Side-chain recognition between a minibinder and a DUF4351 protein

The target was a DUF4351 domain-containing protein from Gammaproteobacteria: MEASDNVFALVVMAQIRAKVTDDAETLKRWKFRLMRLMYERGYERALIVELFRLIDWMIRLPEELEAEFRRELYAYEEQYQMPYVTTVERAGIEKGKIVGMQQGEATILMMQLEEKFGSDSLAAHRERIVAADPEELLQWSKRILTAETPETVFH

The starting binder was a three-helix miniprotein of 63 residues: NIIERVFKSDDDIEIAEMLLMAFFIKLEKMRESGDYDPEIIEYLEKMADYVLKYIIEKKKESQ

The two are predicted to dock like this:
């Protein structure tokens, strides 16, 4: 009796699942309600962040609705002074931008070095370029514009 | 296990039901896209089974 009731419940829930995935605006409201319940239950910050990452991975909304969901979530967190997800996502965005800028600068410098001074020059300096900090990359990127030799770039 | 940490409270039935729905949504999206990564599917099915057993047990206690 109990085993057949559990199987029936699974079938009903699978059909409900299909209906929810067919209406993205309903799914957005559902995703937000799930997040709000976790705050209302008083879960610790670390757990809410982990659950958010899991829920966000499981429930993907169309791009415009994801932006709306994020705005609503951040506004909710600020209103109740619980900036758990907001803080982690802001930090991750800033870190990704910094790493992306450094990788972009290093790539451009390596392309310029190879174009201007040849592949042997690139091979000689590749490791120092990929290991460089942002200030070094900026300085070298300026010097290469007028450098007559590879050595004058890295001094 | 993150799910075990969620259900230390006795009053989390609504969250449990919504999490179970989220697991099913992800499994269906993977099926629709043809993503059959067996490690991910096994993970999701284990988590869904854990949450379902939790829901069933809590509903019995609330009779």
């Amino acid at each position: 009796m109990e085993a057949s009731d559990n199987v029936f419940a699974l079938v009903v829930m699978a059909q409900i699942r299909a209906k929810v995935t067919d209406d993205a605006e309903t799914l957005k409201r559902w995703k937000f309600r799930l997040m709000r319940l976790m705050y209302e239950r008083g879960y610790e910050r670390a757990l809410i962040v982990e659950l958010f990452r899991l829920i966000d991975w499981m429930i993907r909304l169309p791009e415009e609705l994801e932006a709306e969901f994020r705005r609503e979530l951040y506004a909710y967190e600020e209103q109740y002074q619980m900036p758990y997800v907001t803080t982690v996502e802001r930090a991750g965005i800033e870190k990704g931008k910094i790493v992306g800028m450094q990788q972009g600068e290093a790539t451009i410098l390596m392309m310029q070095l190879e174009e201007k001074f040849g592949s042997d020059s690139l091979a000689a300096h590749r490791e120092r370029i990929v290991a460089a900090d942002p200030e070094e990359l900026l300085q070298w990127s300026k010097r290469i514009l007028t450098a007559e030799t590879p050595e004058t770039v890295f001094h | 296990n993150i799910i075990e940490r969620v259900f230390k409270s006795d009053d989390d039935i609504e969250i449990a039901e919504m999490l179970l729905m989220a697991f099913f949504i992800k499994l269906e999206k993977m099926r629709e896209s043809g993503d059959y990564d067996p490690e991910i599917i096994e993970y999701l099915e284990k988590m869904a089974d854990y949450v379902l057993k939790y829901i069933i047990e809590k509903k019995k206690e609330s009779q």

The site was largely helical, with hydrophobic target residues such as Trp30, Leu34, Leu51, Trp57 and Met58 lying near charged ones such as Arg17, Arg33 and Arg41. All structures and binding effects described here were computed, not measured.

Asp12His/Phe23Ile/Phe24Gln in the starting binder was expected to lower affinity sharply. Loop residue Asp12 had paired with target Arg41, while in helix 2 Phe23 had rested on target Leu54 and Met58, and Phe24 on target Met13. No reliable complex emerged, plausibly because a salt bridge and two aromatic rings were removed together.

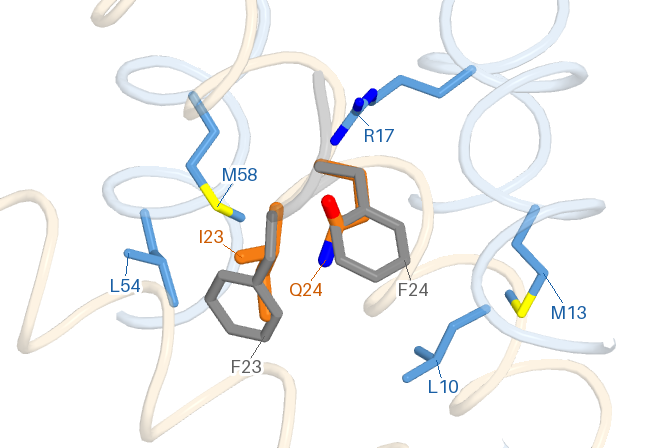
Phe24Gln and Phe23Ile are overlaid on the earlier pose, with old side chains gray, new ones orange, and target Met13, Leu54 and Met58 blue. In every panel, a dashed line is a polar contact in that particular model; some don't hold up in repeat predictions, and the text doesn't count them.

Calculations indicated that Val6Pro/Asp11Arg/Phe24Asn strongly disfavored complex formation relative to the start. Val6, in helix 1, had made a backbone hydrogen bond to target Tyr43, whereas Asp11 had no lasting partner. Proline may have distorted the helix, and asparagine offered target Met13 little nonpolar surface, but the mutant's placement was too uncertain to tell.

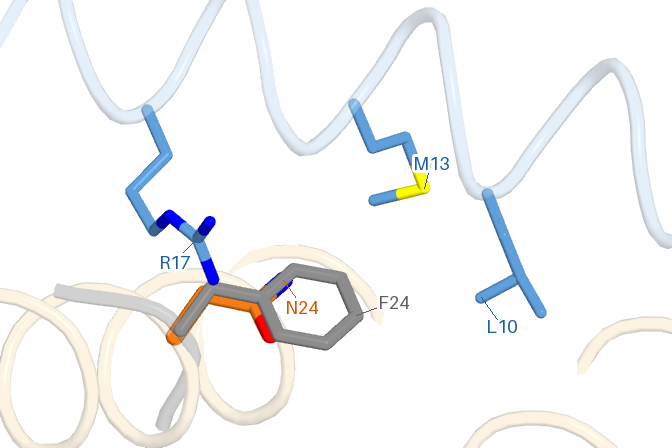
Phe24Asn is overlaid on the earlier pose near target Leu10, Met13 and Arg17.

For the binder carrying Ile15Asp/Glu17Lys/Ala22Glu, predicted association was far weaker than at the start. In helix 2, Ile15 had met target Leu37, Arg41 and Tyr43, and Ala22 target Trp30, Met58 and Ile59; Glu17 had no stable contact. No dependable pose was found, perhaps because carboxylates are costly to bury.

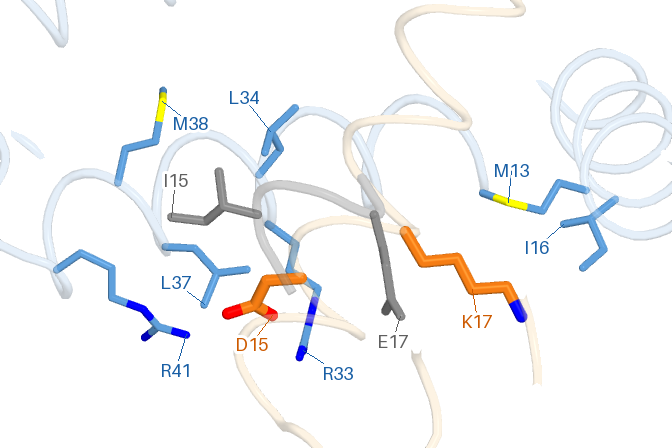
Ile15Asp and Glu17Lys are overlaid on the earlier pose near target Ile16, Leu37 and Arg41.

Under Asp11Gln/Glu14Arg/Glu17Phe, computed affinity fell steeply. Of the replaced residues, only Glu14 had steadily engaged the target, pairing with its Arg33 and touching its Leu37. Charge reversal could have turned attraction into repulsion, although the complex could not be modelled reliably.

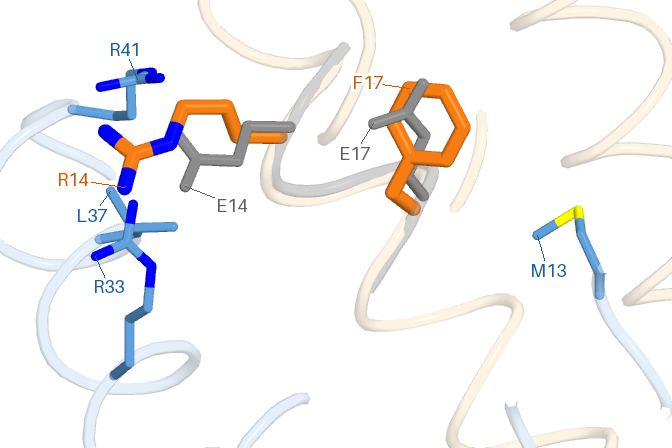
Glu14Arg and Glu17Phe are overlaid on the earlier pose near target Met13, Arg33 and Leu37.

Ile25Leu/Glu28Asp/Ile40Lys was expected to raise affinity greatly. In helix 2, Ile25 had only grazed the surface, whereas leucine settled against target Val20, Leu27 and Ile59. Asp28 gave up a salt bridge to target Arg17, and Lys40, in helix 3, kept contact with target Trp57. Binder Leu19, Leu20 and Met21 also gained packing, suggesting a better seated helix 2, though no substitution was tested alone. All three were carried forward in the best design so far.

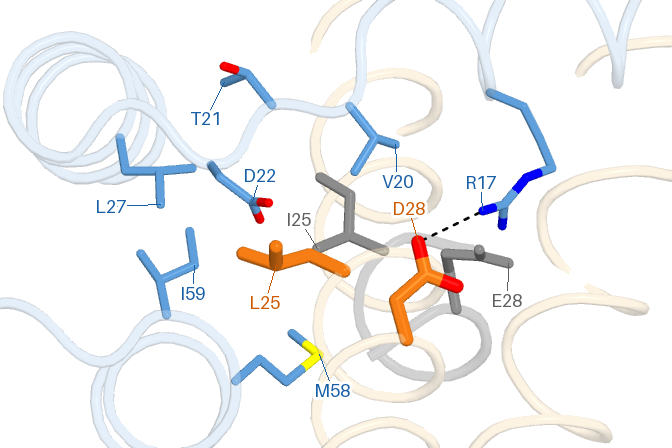
Ile25Leu and Glu28Asp are shown with target Arg17, Val20, Leu27 and Ile59.

Calculations indicated that Arg5Met/Lys8Ala/Leu52Arg, made on this new background, strongly disfavored complex formation. Met5 lost arginine's salt bridge to target Glu50, and Arg52, in helix 3, lost leucine's hold on target Val12 and Met13. Loop position 8 had no lasting partner either way. The binder shifted, and either loss could have contributed.

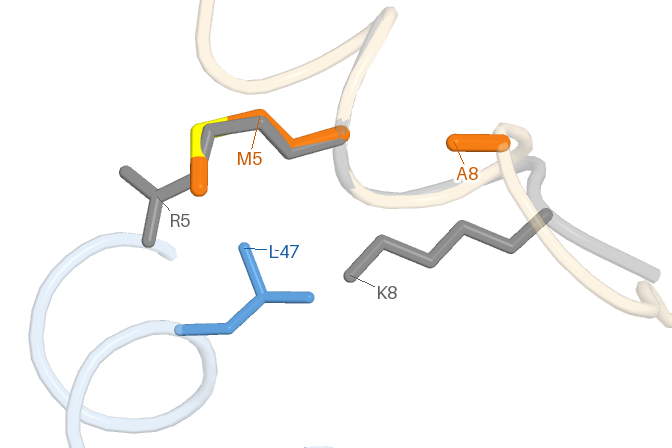
Arg5Met and Lys8Ala are shown near target Leu47, with the old binder overlaid on the new pose.

With Ile3Leu/Leu19Phe/Gln63Met, predicted association was on par with the best design so far. Phe19, in helix 2, kept target Leu34 and also reached target Leu51, Ile55 and Met58, while binder positions 3 and 63 remained peripheral. Binder Phe24 parted from target Met13, possibly offsetting the gain. The substitutions were not kept.

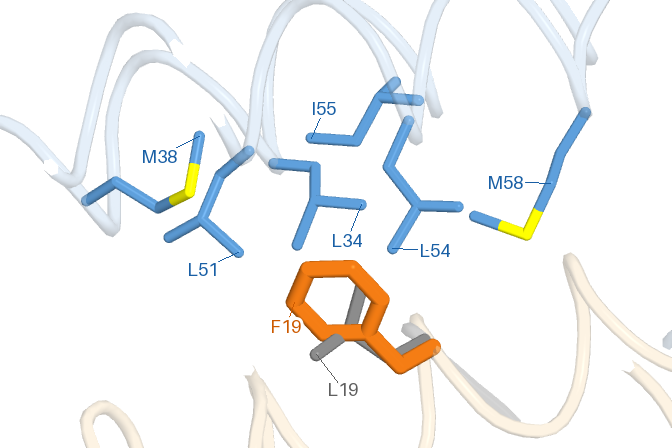
Leu19Phe is shown among target Leu34, Leu51, Ile55 and Met58.

Under Glu14Met/Lys26Phe/Lys59Ile, modelled affinity dropped sharply. Methionine could not replace the salt bridge to target Arg33, nor phenylalanine the hydrogen bond from Lys26, in helix 2, to the backbone of target Trp57. Lys59, in helix 3, had lain on target Phe8 and Val12. Without a trustworthy pose, the cause remained uncertain.

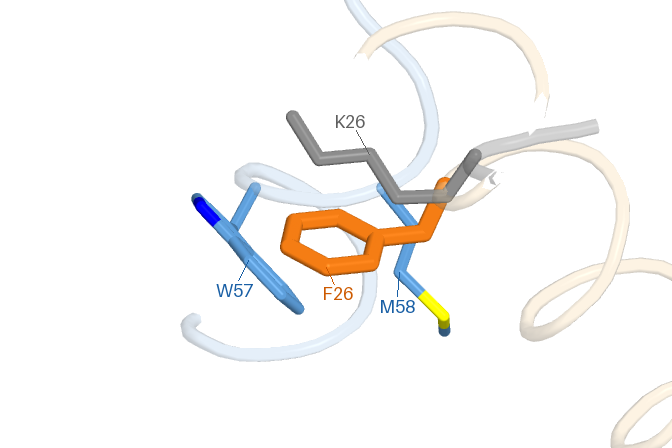
Lys26Phe is overlaid on the earlier pose beside target Trp57 and Met58.

Phe24Leu/Leu52His/Ile55Val in the binder was expected to lower affinity greatly. Phe24 had spanned target Met13, Ile16, Arg17 and Val20, of which leucine retained only Met13. His52 exchanged target Val12 and Met13 for Ala9, and Val55 lost an already faint contact. Thinner coverage of this mostly nonpolar patch was a likely cause.

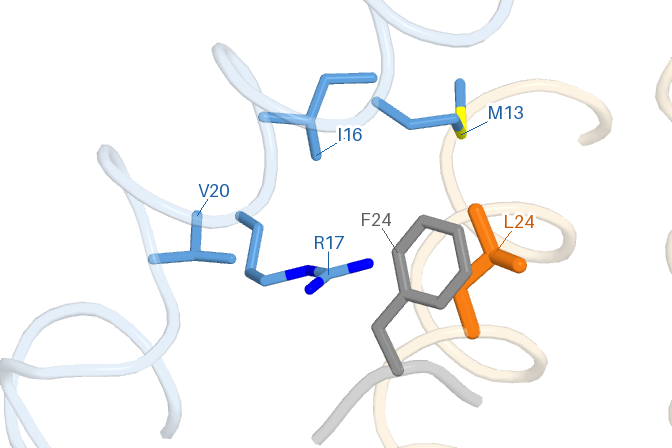
Phe24Leu is shown with target Met13, Ile16, Arg17 and Val20.

Calculations indicated that Phe23Ala/Ile56Lys/Lys59Arg disfavored complex formation. Ala23 lost target Leu54 and scarcely reached target Met58. In helix 3, Lys56 gained a salt bridge to target Asp5 and Arg59 a hydrogen bond to target Gln15, but these apparently did not make up for the losses, which included binder Lys29's pairing with target Asp22.

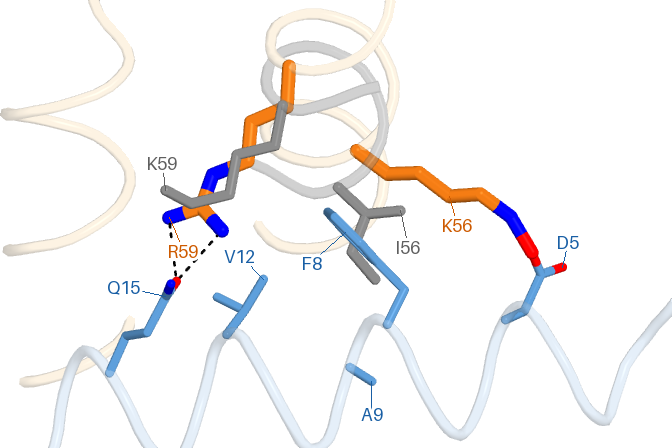
Ile56Lys and Lys59Arg are shown with target Asp5, Phe8 and Gln15.

For the binder carrying Phe24Leu/Leu25His/Lys59Tyr, predicted association roughly matched the best design so far. This time Leu24 held target Met13, Arg17 and Val20. His25 kept target Leu27 and hydrogen-bonded to the backbone of target Thr21, perhaps compensating for reduced packing, while Tyr59 preserved contact with target Phe8 and Val12. The mutant was not adopted.

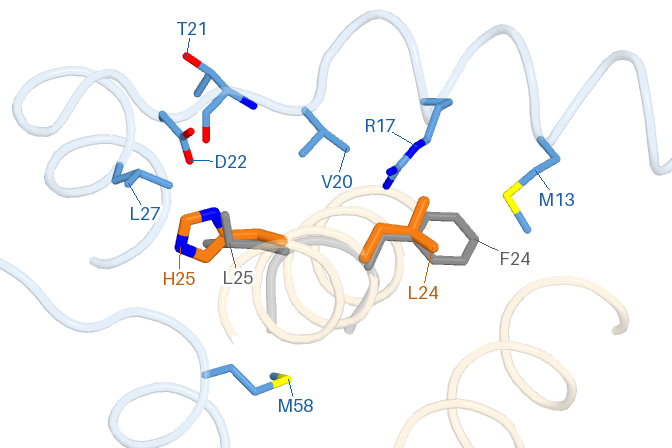
Leu25His and Phe24Leu are shown with target Met13, Val20, Thr21 and Leu27.

Under Phe23Pro/Lys40His/Leu44Lys, computed affinity went far down. Lys40 and Leu44 had both leaned on target Trp57, and Phe23 on target Leu54 and Met58. No credible pose emerged; proline probably disrupted helix 2, and a charge at binder position 44 may have added to the cost.

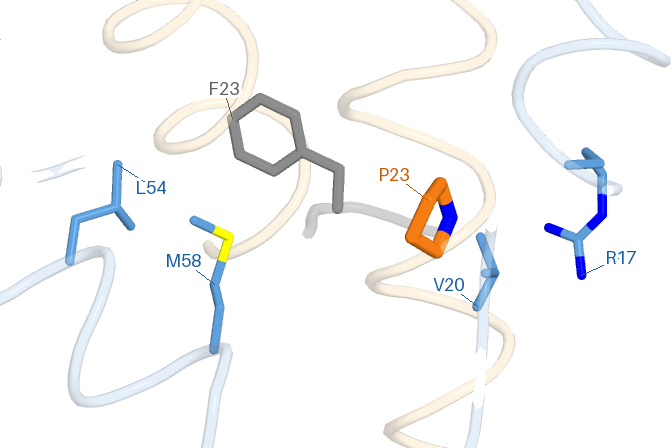
Phe23Pro is overlaid on the earlier pose near target Leu54 and Met58.

Lys26Arg/Tyr43Leu/Leu52Arg in the binder was expected to weaken affinity severely. Arg26 kept its packing but came near the like charge of target Arg60. In helix 3, Leu43 lost tyrosine's contacts with target Leu54 and Trp57, and Arg52 again left target Val12 and Met13. The pose shifted, suggesting that this helix helped position the binder.

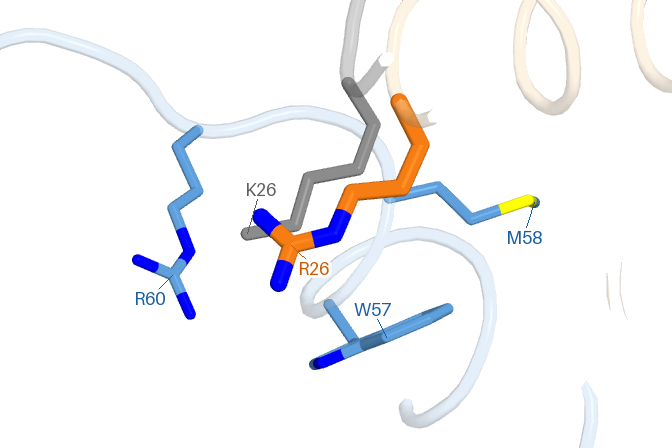
Lys26Arg is shown with target Trp57, Met58 and Arg60.

Calculations indicated that Met18Phe/Leu19Met/Ile55His strongly disfavored complex formation. In helix 2, Met18 had fitted against target Trp30, Arg33 and Leu34, and Leu19 against the same leucine; binder Ile55 had only brushed the target. A rigid ring may not have fitted where flexible methionine did, but there was no reliable structure to confirm this.

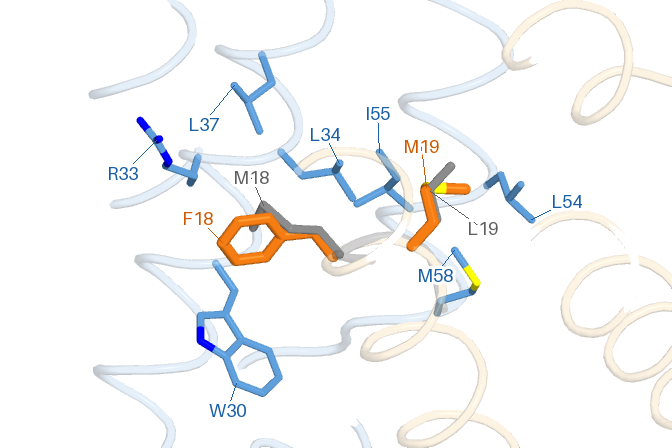
Met18Phe and Leu19Met are shown with target Trp30, Arg33 and Leu34.

With Leu19Ile/Met21Leu/Leu52Met, predicted association was heavily disfavored relative to the best design so far. Ile19 kept target Leu34, Leu21 traded target Lys19 for Val20, and Met52 traded target Val12 for Ala9. Binder Phe24 lost target Arg17, and binder Lys29 lost target Asp22. These modest changes did not readily explain so large an effect.

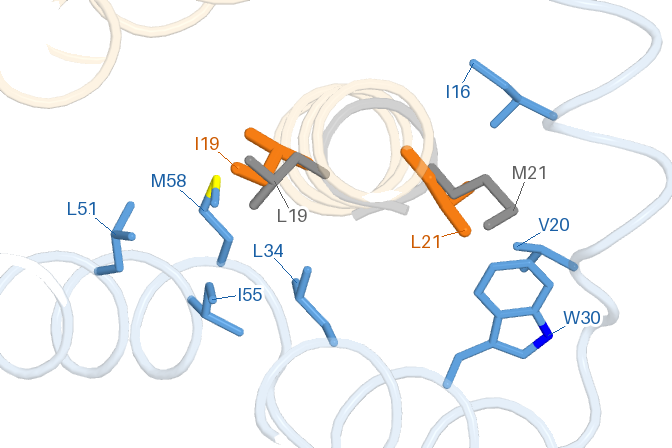
Met21Leu and Leu19Ile are shown with target Ile16, Val20, Trp30 and Leu34.

Under Val6Phe/Ala22Gly/Leu44Ala, modelled affinity fell steeply. Phe6 lost the backbone hydrogen bond to target Tyr43, and binder Ile2 and Arg5 left target Leu47, as though the ring had displaced helix 1. The smaller Gly22 and Ala44 hardly reached target Met58 and Trp57, respectively.

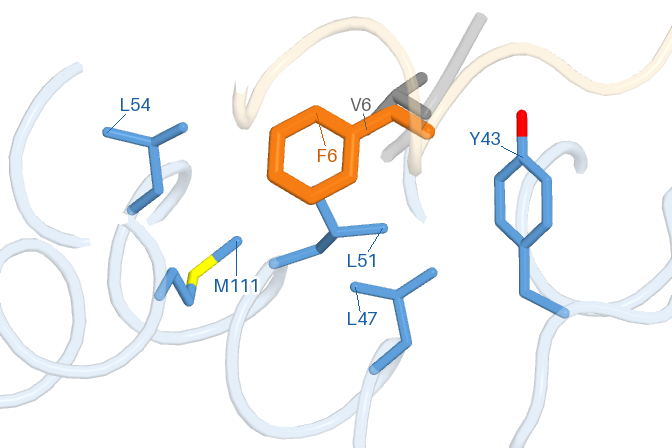
Val6Phe is shown near target Tyr43, Leu51 and Met111, with the old binder overlaid on the new pose.

Ile3Met/Val6Ala/Ser33Glu was expected to raise affinity. Ala6 gave up valine's packing but kept the backbone hydrogen bond to target Tyr43. Met3 only skimmed the target, and Glu33, in helix 2, had no stable partner. Binder Ile15 gained target Met38 and binder Leu19 gained target Ile55, although binder Lys26 lost its hydrogen bond. A smaller residue at position 6 may have let helix 2 settle, but its effect was not isolated. All three substitutions were kept.

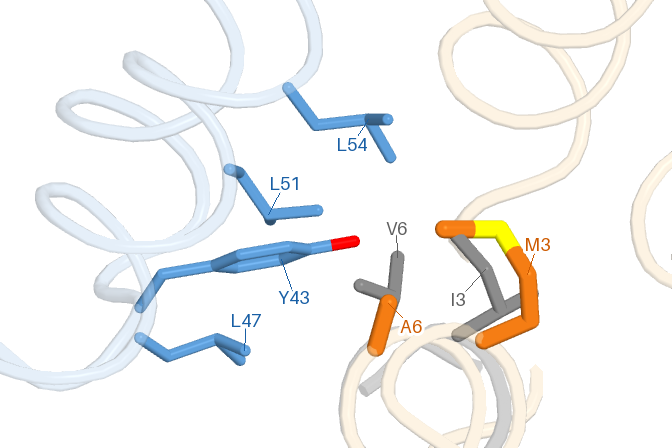
Val6Ala and Ile3Met are shown with target Tyr43, Leu47, Leu51 and Leu54.

The best design overall, predicted to bind far better than the start, carried Ile3Met/Val6Ala/Ile25Leu/Glu28Asp/Ser33Glu/Ile40Lys: NIMERAFKSDDDIEIAEMLLMAFFLKLDKMREEGDYDPEKIEYLEKMADYVLKYIIEKKKESQ

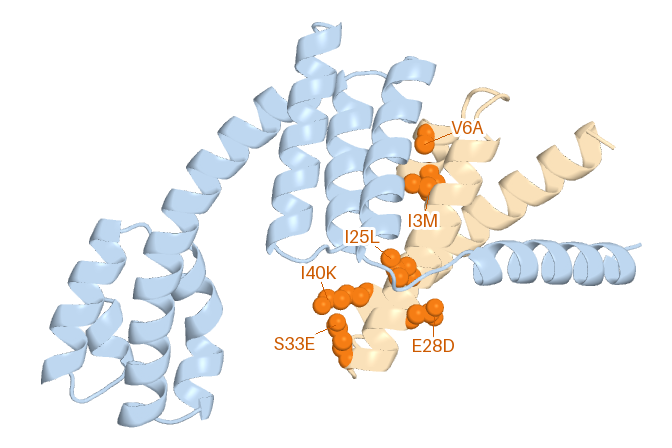
The final complex is shown with the target pale blue, the binder pale orange and the substituted side chains as orange spheres.

The predictions favored a continuous hydrophobic face on binder helix 2: Ile15, Met18, Leu19 and Met21 around target Trp30, Leu34 and Leu37; small Ala22 and aromatic Phe23 against target Met58; and Phe24 and Leu25 around target Val20. On helix 3 they favored Tyr43 and Leu44 against target Trp57, and Leu52 against target Val12 and Met13. The preferred polar contacts were salt bridges from binder Arg5 and Glu14 to target Glu50 and Arg33, respectively, and a backbone hydrogen bond from a small residue at binder position 6 to target Tyr43.

Because substitutions came in groups, each preference remained an inference. Binder Phe19, His25 and Tyr59 were tolerated in the combinations tried. The predictions went against mutants that put proline in a helix, placed charges at binder positions 15, 22, 44 or 52, removed the acid at 14, enlarged residue 6, or trimmed residues 22, 23 or 44.